# Editing a minibinder against a DUF5615 protein

The surface covered by this binder spanned several helices, a strand and the C-terminal loop of a DUF5615 domain-containing protein from *Uabimicrobium amorphum*, mixing exposed hydrophobic side chains with charged ones. The 72-residue starting design lay across it with two helices and a trailing loop. All structures and outcomes here came from a structural model and are plausible predictions, untested by experiment.

Target sequence: MIQYYFDIHVFGPVYDSLTKLGIDVLRGQDDGKDETADQNLLRRATELKRVLVTADKDFFEIASDFQNRGEYFCGIVYYRPIDITIRNMIEDLQLIAQLSEPEELCNLITFLPIRH

Starting binder: MEEEILAEIREEYRETLAEAKAVWQEAVRNGLSSDEIMEALERYQRKFRRALRLFREFLKDRNGDYFDDLYD

Structure prediction before any mutation:
């Protein structure tokens, strides 16, 4: 089962619900990384074998740089807060965690599939 | 029968991830911008959405309406 690393901007109700559902989530604020530079946050998540969940599109450039220099990362799930409900985010993250293997998500950015 | 449905959903999802990874790798190799990468991946995201929708419906039948009551 996939484990997540949430950046500090992910809504608390998403964290609470996934934890109740038995999905292992670590938040950046609970890891002491609330002021960590973005590329070091991706490295930290990867060190912990967690997929980073973020709304910051700067991670597309960061992940491209990792790919270009051959640096492994465990994966990123990108979402846009304006395009997703809390319920859909919880459901999508649960499904990704239960359906995916680590090798399928590594070195990849995955979008949450919510469009209206 | 449930095992067969899950296996089909799992296989479609896995194939879609492999295709998305190939698109991602090609886009990075060609030096595409973040916006161009997002657009390229969005075309494959339709396949993710379908697989995730089918799996959501499968889980809903198993788990009842637990999610529907939390954060609507």

## 1. Tyr66 to Arg, Phe67 to Ile

Editing Tyr66 to Arg and Phe67 to Ile in the binder's loop had a neutral predicted effect, so the starting design remained the running best. Both rings had rested on target Leu21, with Phe67 also reaching target Ile90 and Glu91. Arg66 only grazed that leucine and Ile67 made no lasting contact, suggesting that the rings were dispensable.

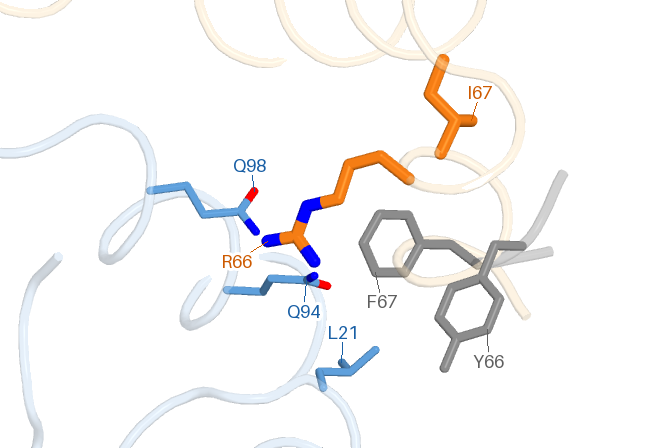
Tyr66 to Arg and Phe67 to Ile, with the old side chains (gray) overlaid on the new pose (orange), near target Leu21, Gln94 and Gln98 (blue). In every panel, a dashed line is a polar contact in that particular model; the text follows the consensus of the predictions, so the two can differ.

## 2. Trp24 to Phe, Arg49 to Tyr, Tyr66 to Thr

Trp24 to Phe, Arg49 to Tyr and Tyr66 to Thr gave a better predicted binder, which became the running best. In the first helix, Phe24 stayed against target Ala63 and Ile109 without the tryptophan's hydrogen bonds. In the second, Arg49 had sat near the like-charged target Arg115, whereas Tyr49 lay along target Leu112 to Ile114 and hydrogen-bonded to the Pro113 backbone. Thr66 left the surface. Trading repulsion for packing may have helped, though no edit was isolated.

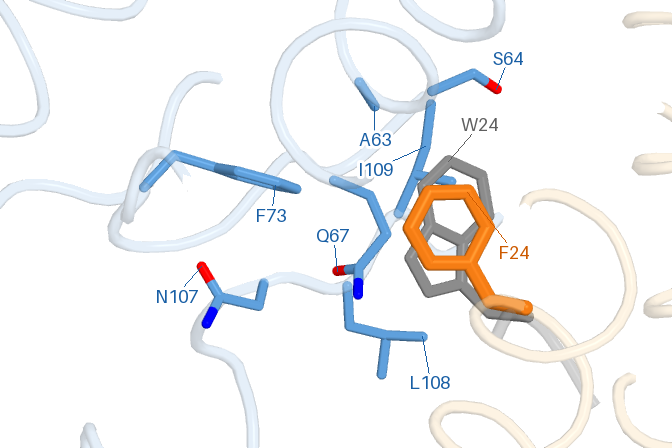
Trp24 to Phe beside target Ala63, Gln67 and Ile109.

## 3. Met38 to Ser, Leu41 to Tyr, Arg56 to Asn

The predicted effect of Met38 to Ser, Leu41 to Tyr and Arg56 to Asn, all in the second helix, was strongly negative. Ser38 exchanged contact with target Lys57 for Phe111, Tyr41 spread from target Phe111 onto Leu108 and Ile109, and Asn56 lost the salt bridge to target Glu91. A small polar serine and a bulky tyrosine may both have fitted this hydrophobic patch poorly.

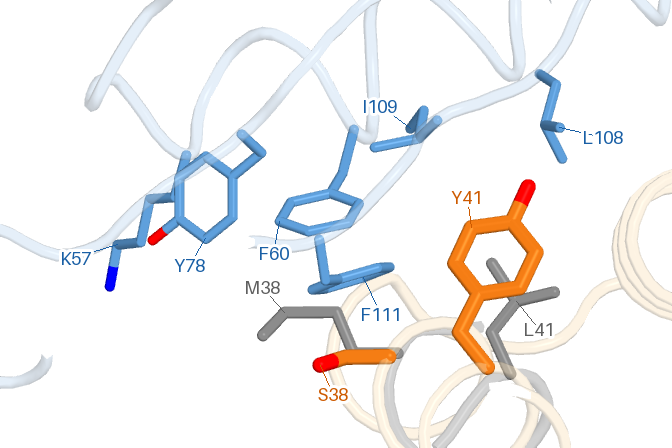
Leu41 to Tyr and Met38 to Ser near target Phe60, Ile109 and Phe111.

## 4. Leu17 to Gln, Lys21 to Tyr, Val28 to Leu

With Leu17 to Gln, Lys21 to Tyr and Val28 to Leu in the first helix, the mutant was a poorer predicted binder. Lys21 had hydrogen-bonded to the backbone of target Glu103 and Cys106; Tyr21 met target Gln67 instead. Gln17 left target Glu104 and Leu105, Leu28 reached target Phe60, and the binder shifted, perhaps because its hold on the target's loop had changed.

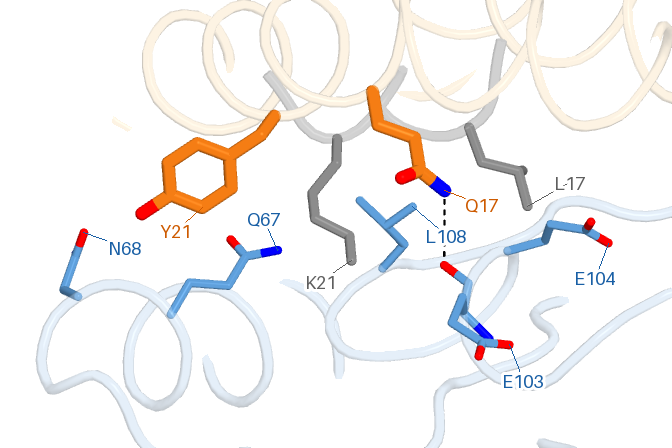
Lys21 to Tyr and Leu17 to Gln near target Gln67, Glu103 and Leu108, with the old binder overlaid on the new pose.

## 5. Gly64 to Ile, Asp65 to Pro, Leu70 to Val

Gly64 to Ile, Asp65 to Pro and Leu70 to Val had a positive predicted effect and were carried forward. None of these loop positions had consistently touched the target. Now the Pro65 backbone hydrogen-bonded to target Gln94, and Val70 settled against target Ser17, Lys20 and Leu21, while Ile64 stayed free. Proline restricts backbone motion, so a more ordered loop is one possible explanation.

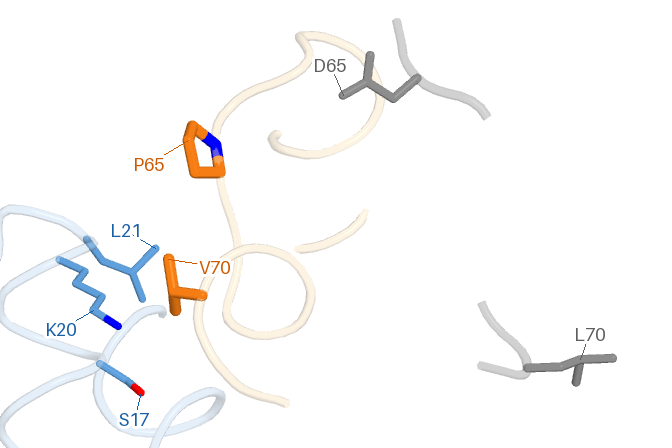
Leu70 to Val and Asp65 to Pro with target Ser17, Lys20 and Leu21, the old binder overlaid on the new pose.

## 6. Lys21 to Pro, Leu59 to Pro

Lys21 to Pro and Leu59 to Pro made a much poorer predicted binder. The lysine's hydrogen bonds disappeared, position 59 lost its slight contact, and the binder moved, drawing its Ile9, Arg10 and Tyr13 off target Leu99. Proline lacks the amide hydrogen needed within a helix, so either edit could have distorted the fold.

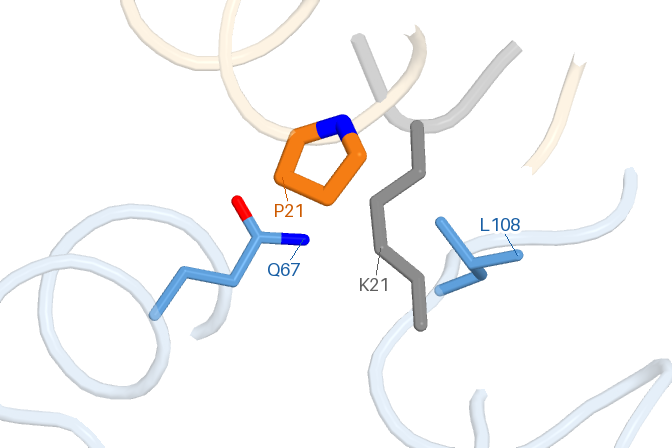
Lys21 to Pro near target Gln67 and Leu108, with the old binder overlaid on the new pose.

## 7. Leu17 to Phe, Phe24 to Ile, Tyr71 to Phe

For Leu17 to Phe, Phe24 to Ile and Tyr71 to Phe, the predicted effect was strongly negative. The old residues had covered patches around target Leu105, Ile109 and Ile90, respectively. The mutant could not be placed reliably, leaving no new contacts to explain the result.

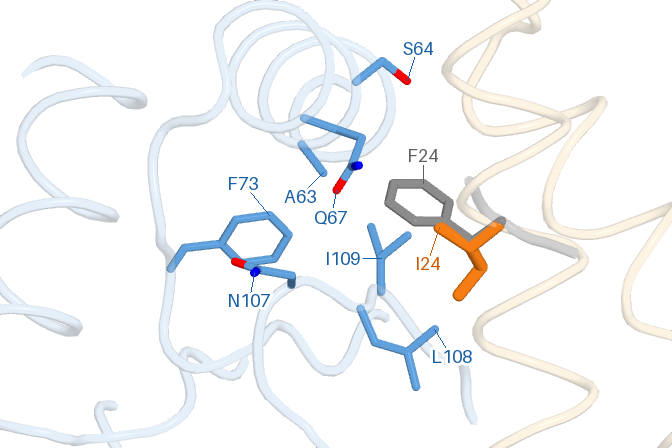
Phe24 to Ile near target Ala63, Gln67 and Ile109, with the mutant overlaid on the earlier pose.

## 8. Glu42 to Leu, Phe48 to Leu, Phe55 to Trp

Glu42 to Leu, Phe48 to Leu and Phe55 to Trp left predicted binding about the same and were not kept. Along the second helix, Leu42 still met target Phe111, while Leu48 largely withdrew from target Ile114. Trp55 covered target Leu95, Gln98 and Leu99 as phenylalanine had, so the larger ring offered no evident advantage.

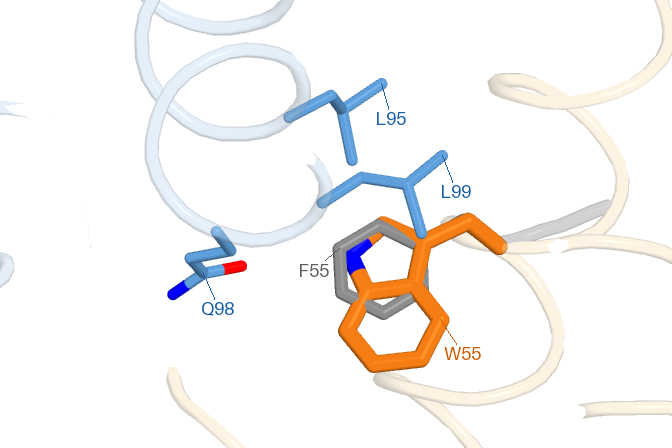
Phe55 to Trp against target Leu95, Gln98 and Leu99.

## 9. Tyr13 to Phe, Tyr49 to Phe, Asp72 to Thr

The mutant with Tyr13 to Phe, Tyr49 to Phe and Asp72 to Thr was a better predicted binder and became the running best. Phe13 kept target Leu99 but lost the hydrogen bond to Ser100. Phe49 retained target Ile114, Arg115 and His116, and Thr72 gave up a salt bridge to target Arg87. These changes did not explain the gain. New contacts elsewhere may have contributed, including binder Lys21 with the target's Glu104 backbone and binder Leu52 with target Ile96.

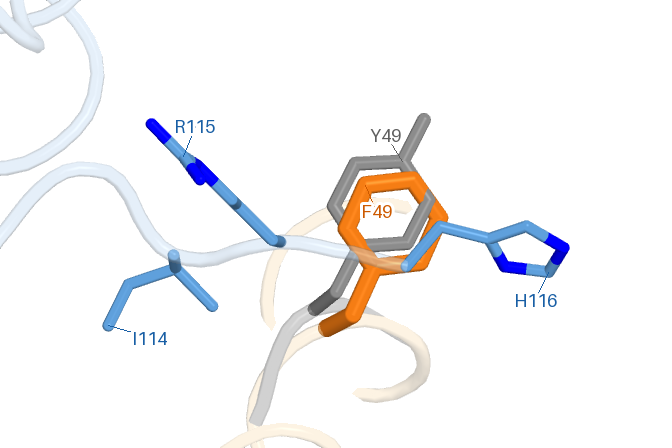
Tyr49 to Phe beside target Ile114, Arg115 and His116.

## 10. Phe13 to Leu, Leu41 to Lys, Leu59 to Phe

Phe13 to Leu, Leu41 to Lys and Leu59 to Phe had a negative predicted effect. Leu13 added target Leu95 and Phe59 leaned on target Gln94, but Lys41 lost target Ile109 while keeping Phe111. Placing a charge against that hydrophobic strand may have outweighed the added packing.

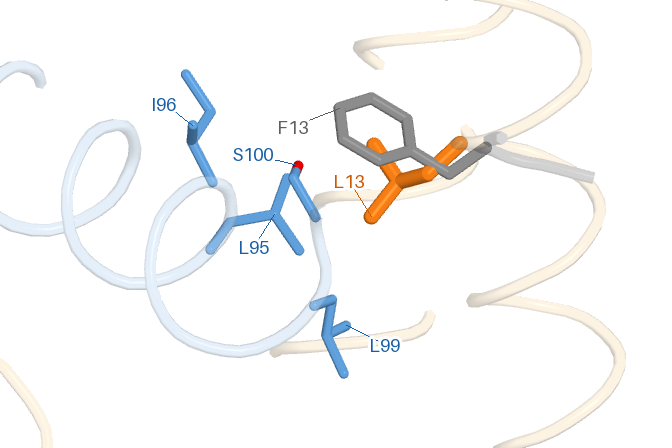
Phe13 to Leu near target Leu95 and Leu99.

## 11. Arg46 to His, Tyr71 to Met

Arg46 to His and Tyr71 to Met produced a poorer predicted binder. His46 stayed against target His116 and gained a backbone hydrogen bond with target Arg115. Tyr71 had covered target Ile86, Arg87 and Ile90, whereas Met71 only brushed target Ser17 and Ile90. Losing the ring's broad contact seemed the likelier cause.

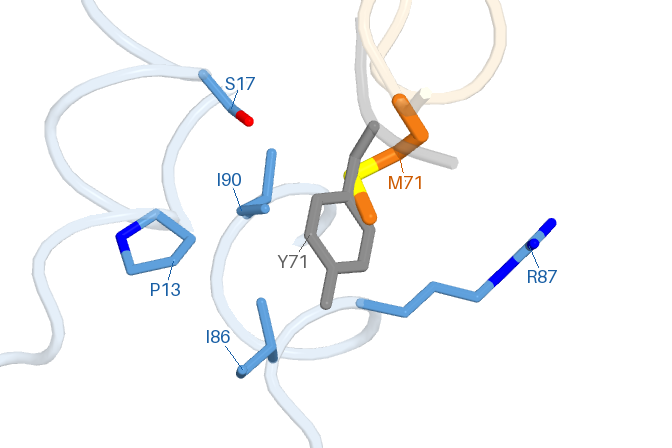
Tyr71 to Met near target Ile86, Arg87 and Ile90.

## 12. Phe49 to Tyr, Phe67 to Ala

The predicted effect of Phe49 to Tyr and Phe67 to Ala was positive, and both entered the running best. The restored Tyr49 kept the same partners. Ala67 still met target Ile90 and Glu91 but lost target Arg87 and a backbone hydrogen bond to target Gln94. Farther away, binder Ser34 and Ile37 regained target Phe60, hinting at better overall seating, although the local contacts offered no clear explanation.

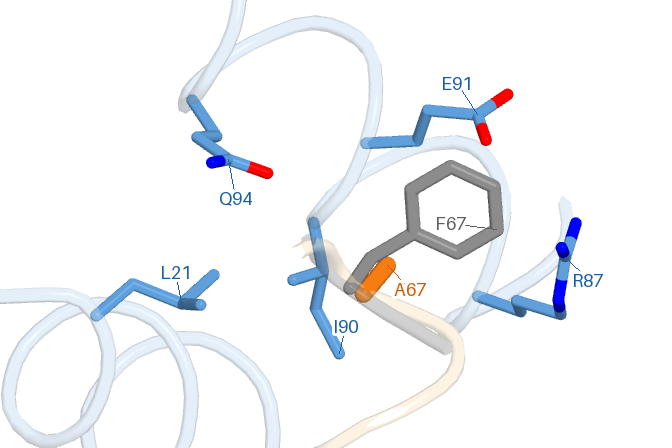
Phe67 to Ala near target Arg87, Ile90, Glu91 and Gln94.

## 13. Glu42 to Met, Leu52 to Tyr, Thr66 to His

Glu42 to Met, Leu52 to Tyr and Thr66 to His yielded a far poorer predicted binder. Leu52 had nestled among target Leu95, Ile96 and Ile114. Tyr52 lost both isoleucines and hydrogen-bonded to target Glu91 and Arg115, possibly a poor exchange for hydrophobic burial. Met42 made fuller contact with target Phe111, and His66 remained peripheral.

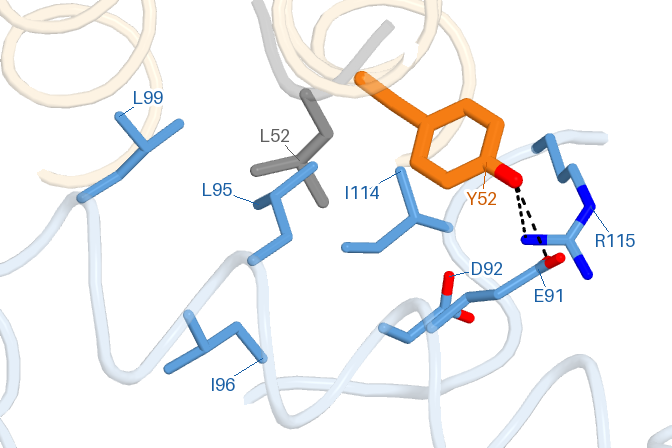
Leu52 to Tyr among target Glu91, Leu95, Ile96, Ile114 and Arg115.

## 14. Ser34 to Asp, Arg56 to Glu

Ser34 to Asp and Arg56 to Glu made no appreciable predicted difference, and the running best stood. Asp34 stayed on target Phe60. Glu56 kept target Leu95 but replaced the salt bridge to target Glu91 with like charges in close proximity. Either that bridge mattered little, or a new one between binder Arg53 and target Asp92 compensated.

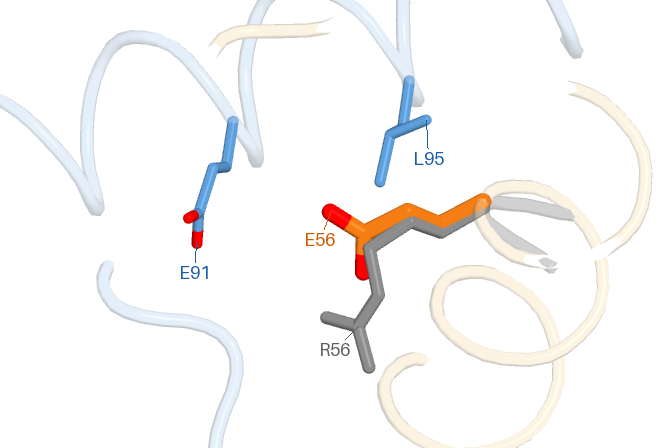
Arg56 to Glu beside target Glu91 and Leu95.

## 15. Tyr49 to Gly, Leu52 to Tyr, Val70 to Ile

Together, Tyr49 to Gly, Leu52 to Tyr and Val70 to Ile had a large negative predicted effect. Gly49 abandoned target Ile114, Arg115 and His116, and Tyr52 again lost target Ile96, while Ile70 kept the valine's partners. The second-helix edits were the likelier causes, especially as glycine also tends to destabilize helices.

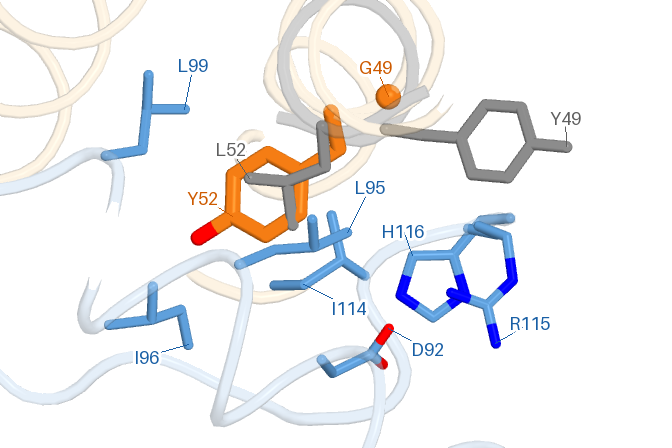
Leu52 to Tyr and Tyr49 to Gly near target Leu95, Ile96, Ile114 and His116.

## 16. Leu17 to His, Val28 to His, Ala67 to Tyr

Combining Leu17 to His, Val28 to His and Ala67 to Tyr gave a much poorer predicted binder. Each position kept its partners, with His28 adding hydrogen bonds to target Ser64 and Gln67, and Tyr67 reaching target Arg87. Binder Lys21 lost its bond to the target's Glu104 backbone and binder Phe24 left target Ala63, but the contacts did not readily explain so large a drop.

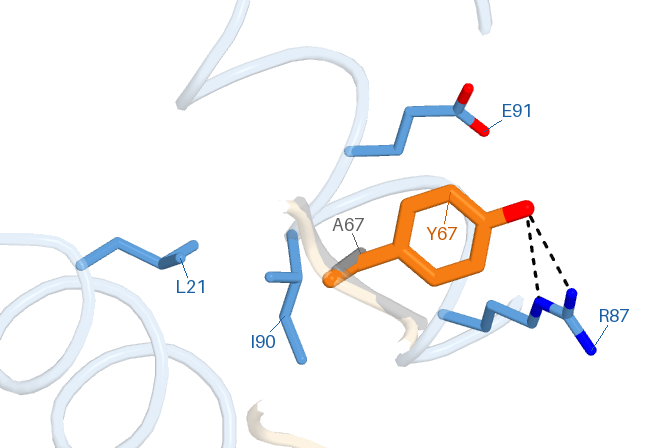
Ala67 to Tyr near target Arg87, Ile90 and Glu91.

## 17. Met38 to Val, Tyr49 to Leu, Asp68 to Trp

With Met38 to Val, Tyr49 to Leu and Asp68 to Trp, the predicted effect was strongly negative. Val38 traded target Tyr78 for Phe111, Leu49 kept only target Arg115, and Trp68 rested against target Arg87 where aspartate had formed a salt bridge. Shorter reach in the helix and the lost charge pair could each have contributed.

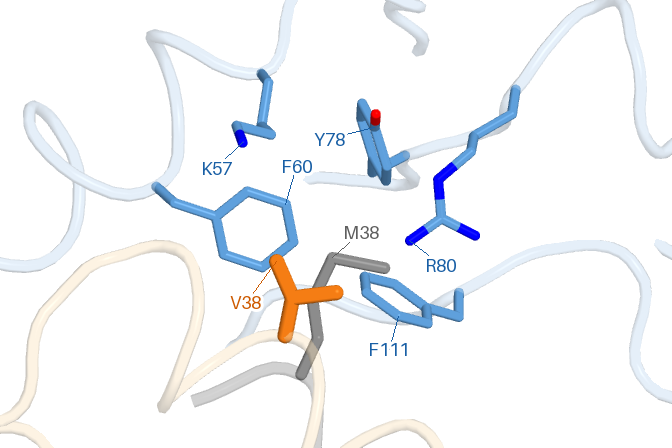
Met38 to Val near target Phe60, Tyr78 and Phe111.

## What the predictions favor

The best design overall was mutant 12, a far better predicted binder than the start, with a confidently modelled interface. It accumulated Phe13, Phe24, Tyr49, Ile64, Pro65, Thr66, Ala67, Val70 and Thr72.

Final binder: MEEEILAEIREEFRETLAEAKAVFQEAVRNGLSSDEIMEALERYQRKFYRALRLFREFLKDRNIPTADDVYT

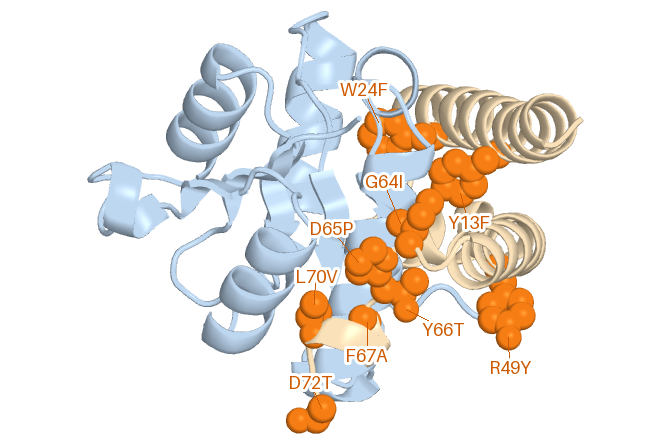
The final complex, with the target pale blue, the binder pale orange and side chains that differ from the start as orange spheres.

Because edits always came in groups, preferences at single positions remain inferences. On the binder's first helix, the predictions favor Phe13 against target Leu99, Leu17 against target Leu105, Lys21 donating hydrogen bonds to the target's loop backbone, and Phe24 between target Ala63 and Ile109.

On the second helix, they favor nonpolar, nonaromatic side chains at 38, 41 and 52: methionine by target Phe60 and Tyr78, leucine on target Phe111, and leucine among target Leu95, Ile96 and Ile114. Aromatic rings suit position 49, along the target's C-terminal loop, and position 55, over target Leu95 and Leu99. In the binder's loop, the favored combination is Pro65, a small Ala67, Asp68 opposite target Arg87, Val70 on target Leu21, and Tyr71 over target Ile86 and Ile90.

The predictions disfavor proline or glycine within the binder's helices, tyrosine at 41 or 52, lysine at 41, shorter side chains at 38, and replacement of Leu17, Lys21 or Tyr71.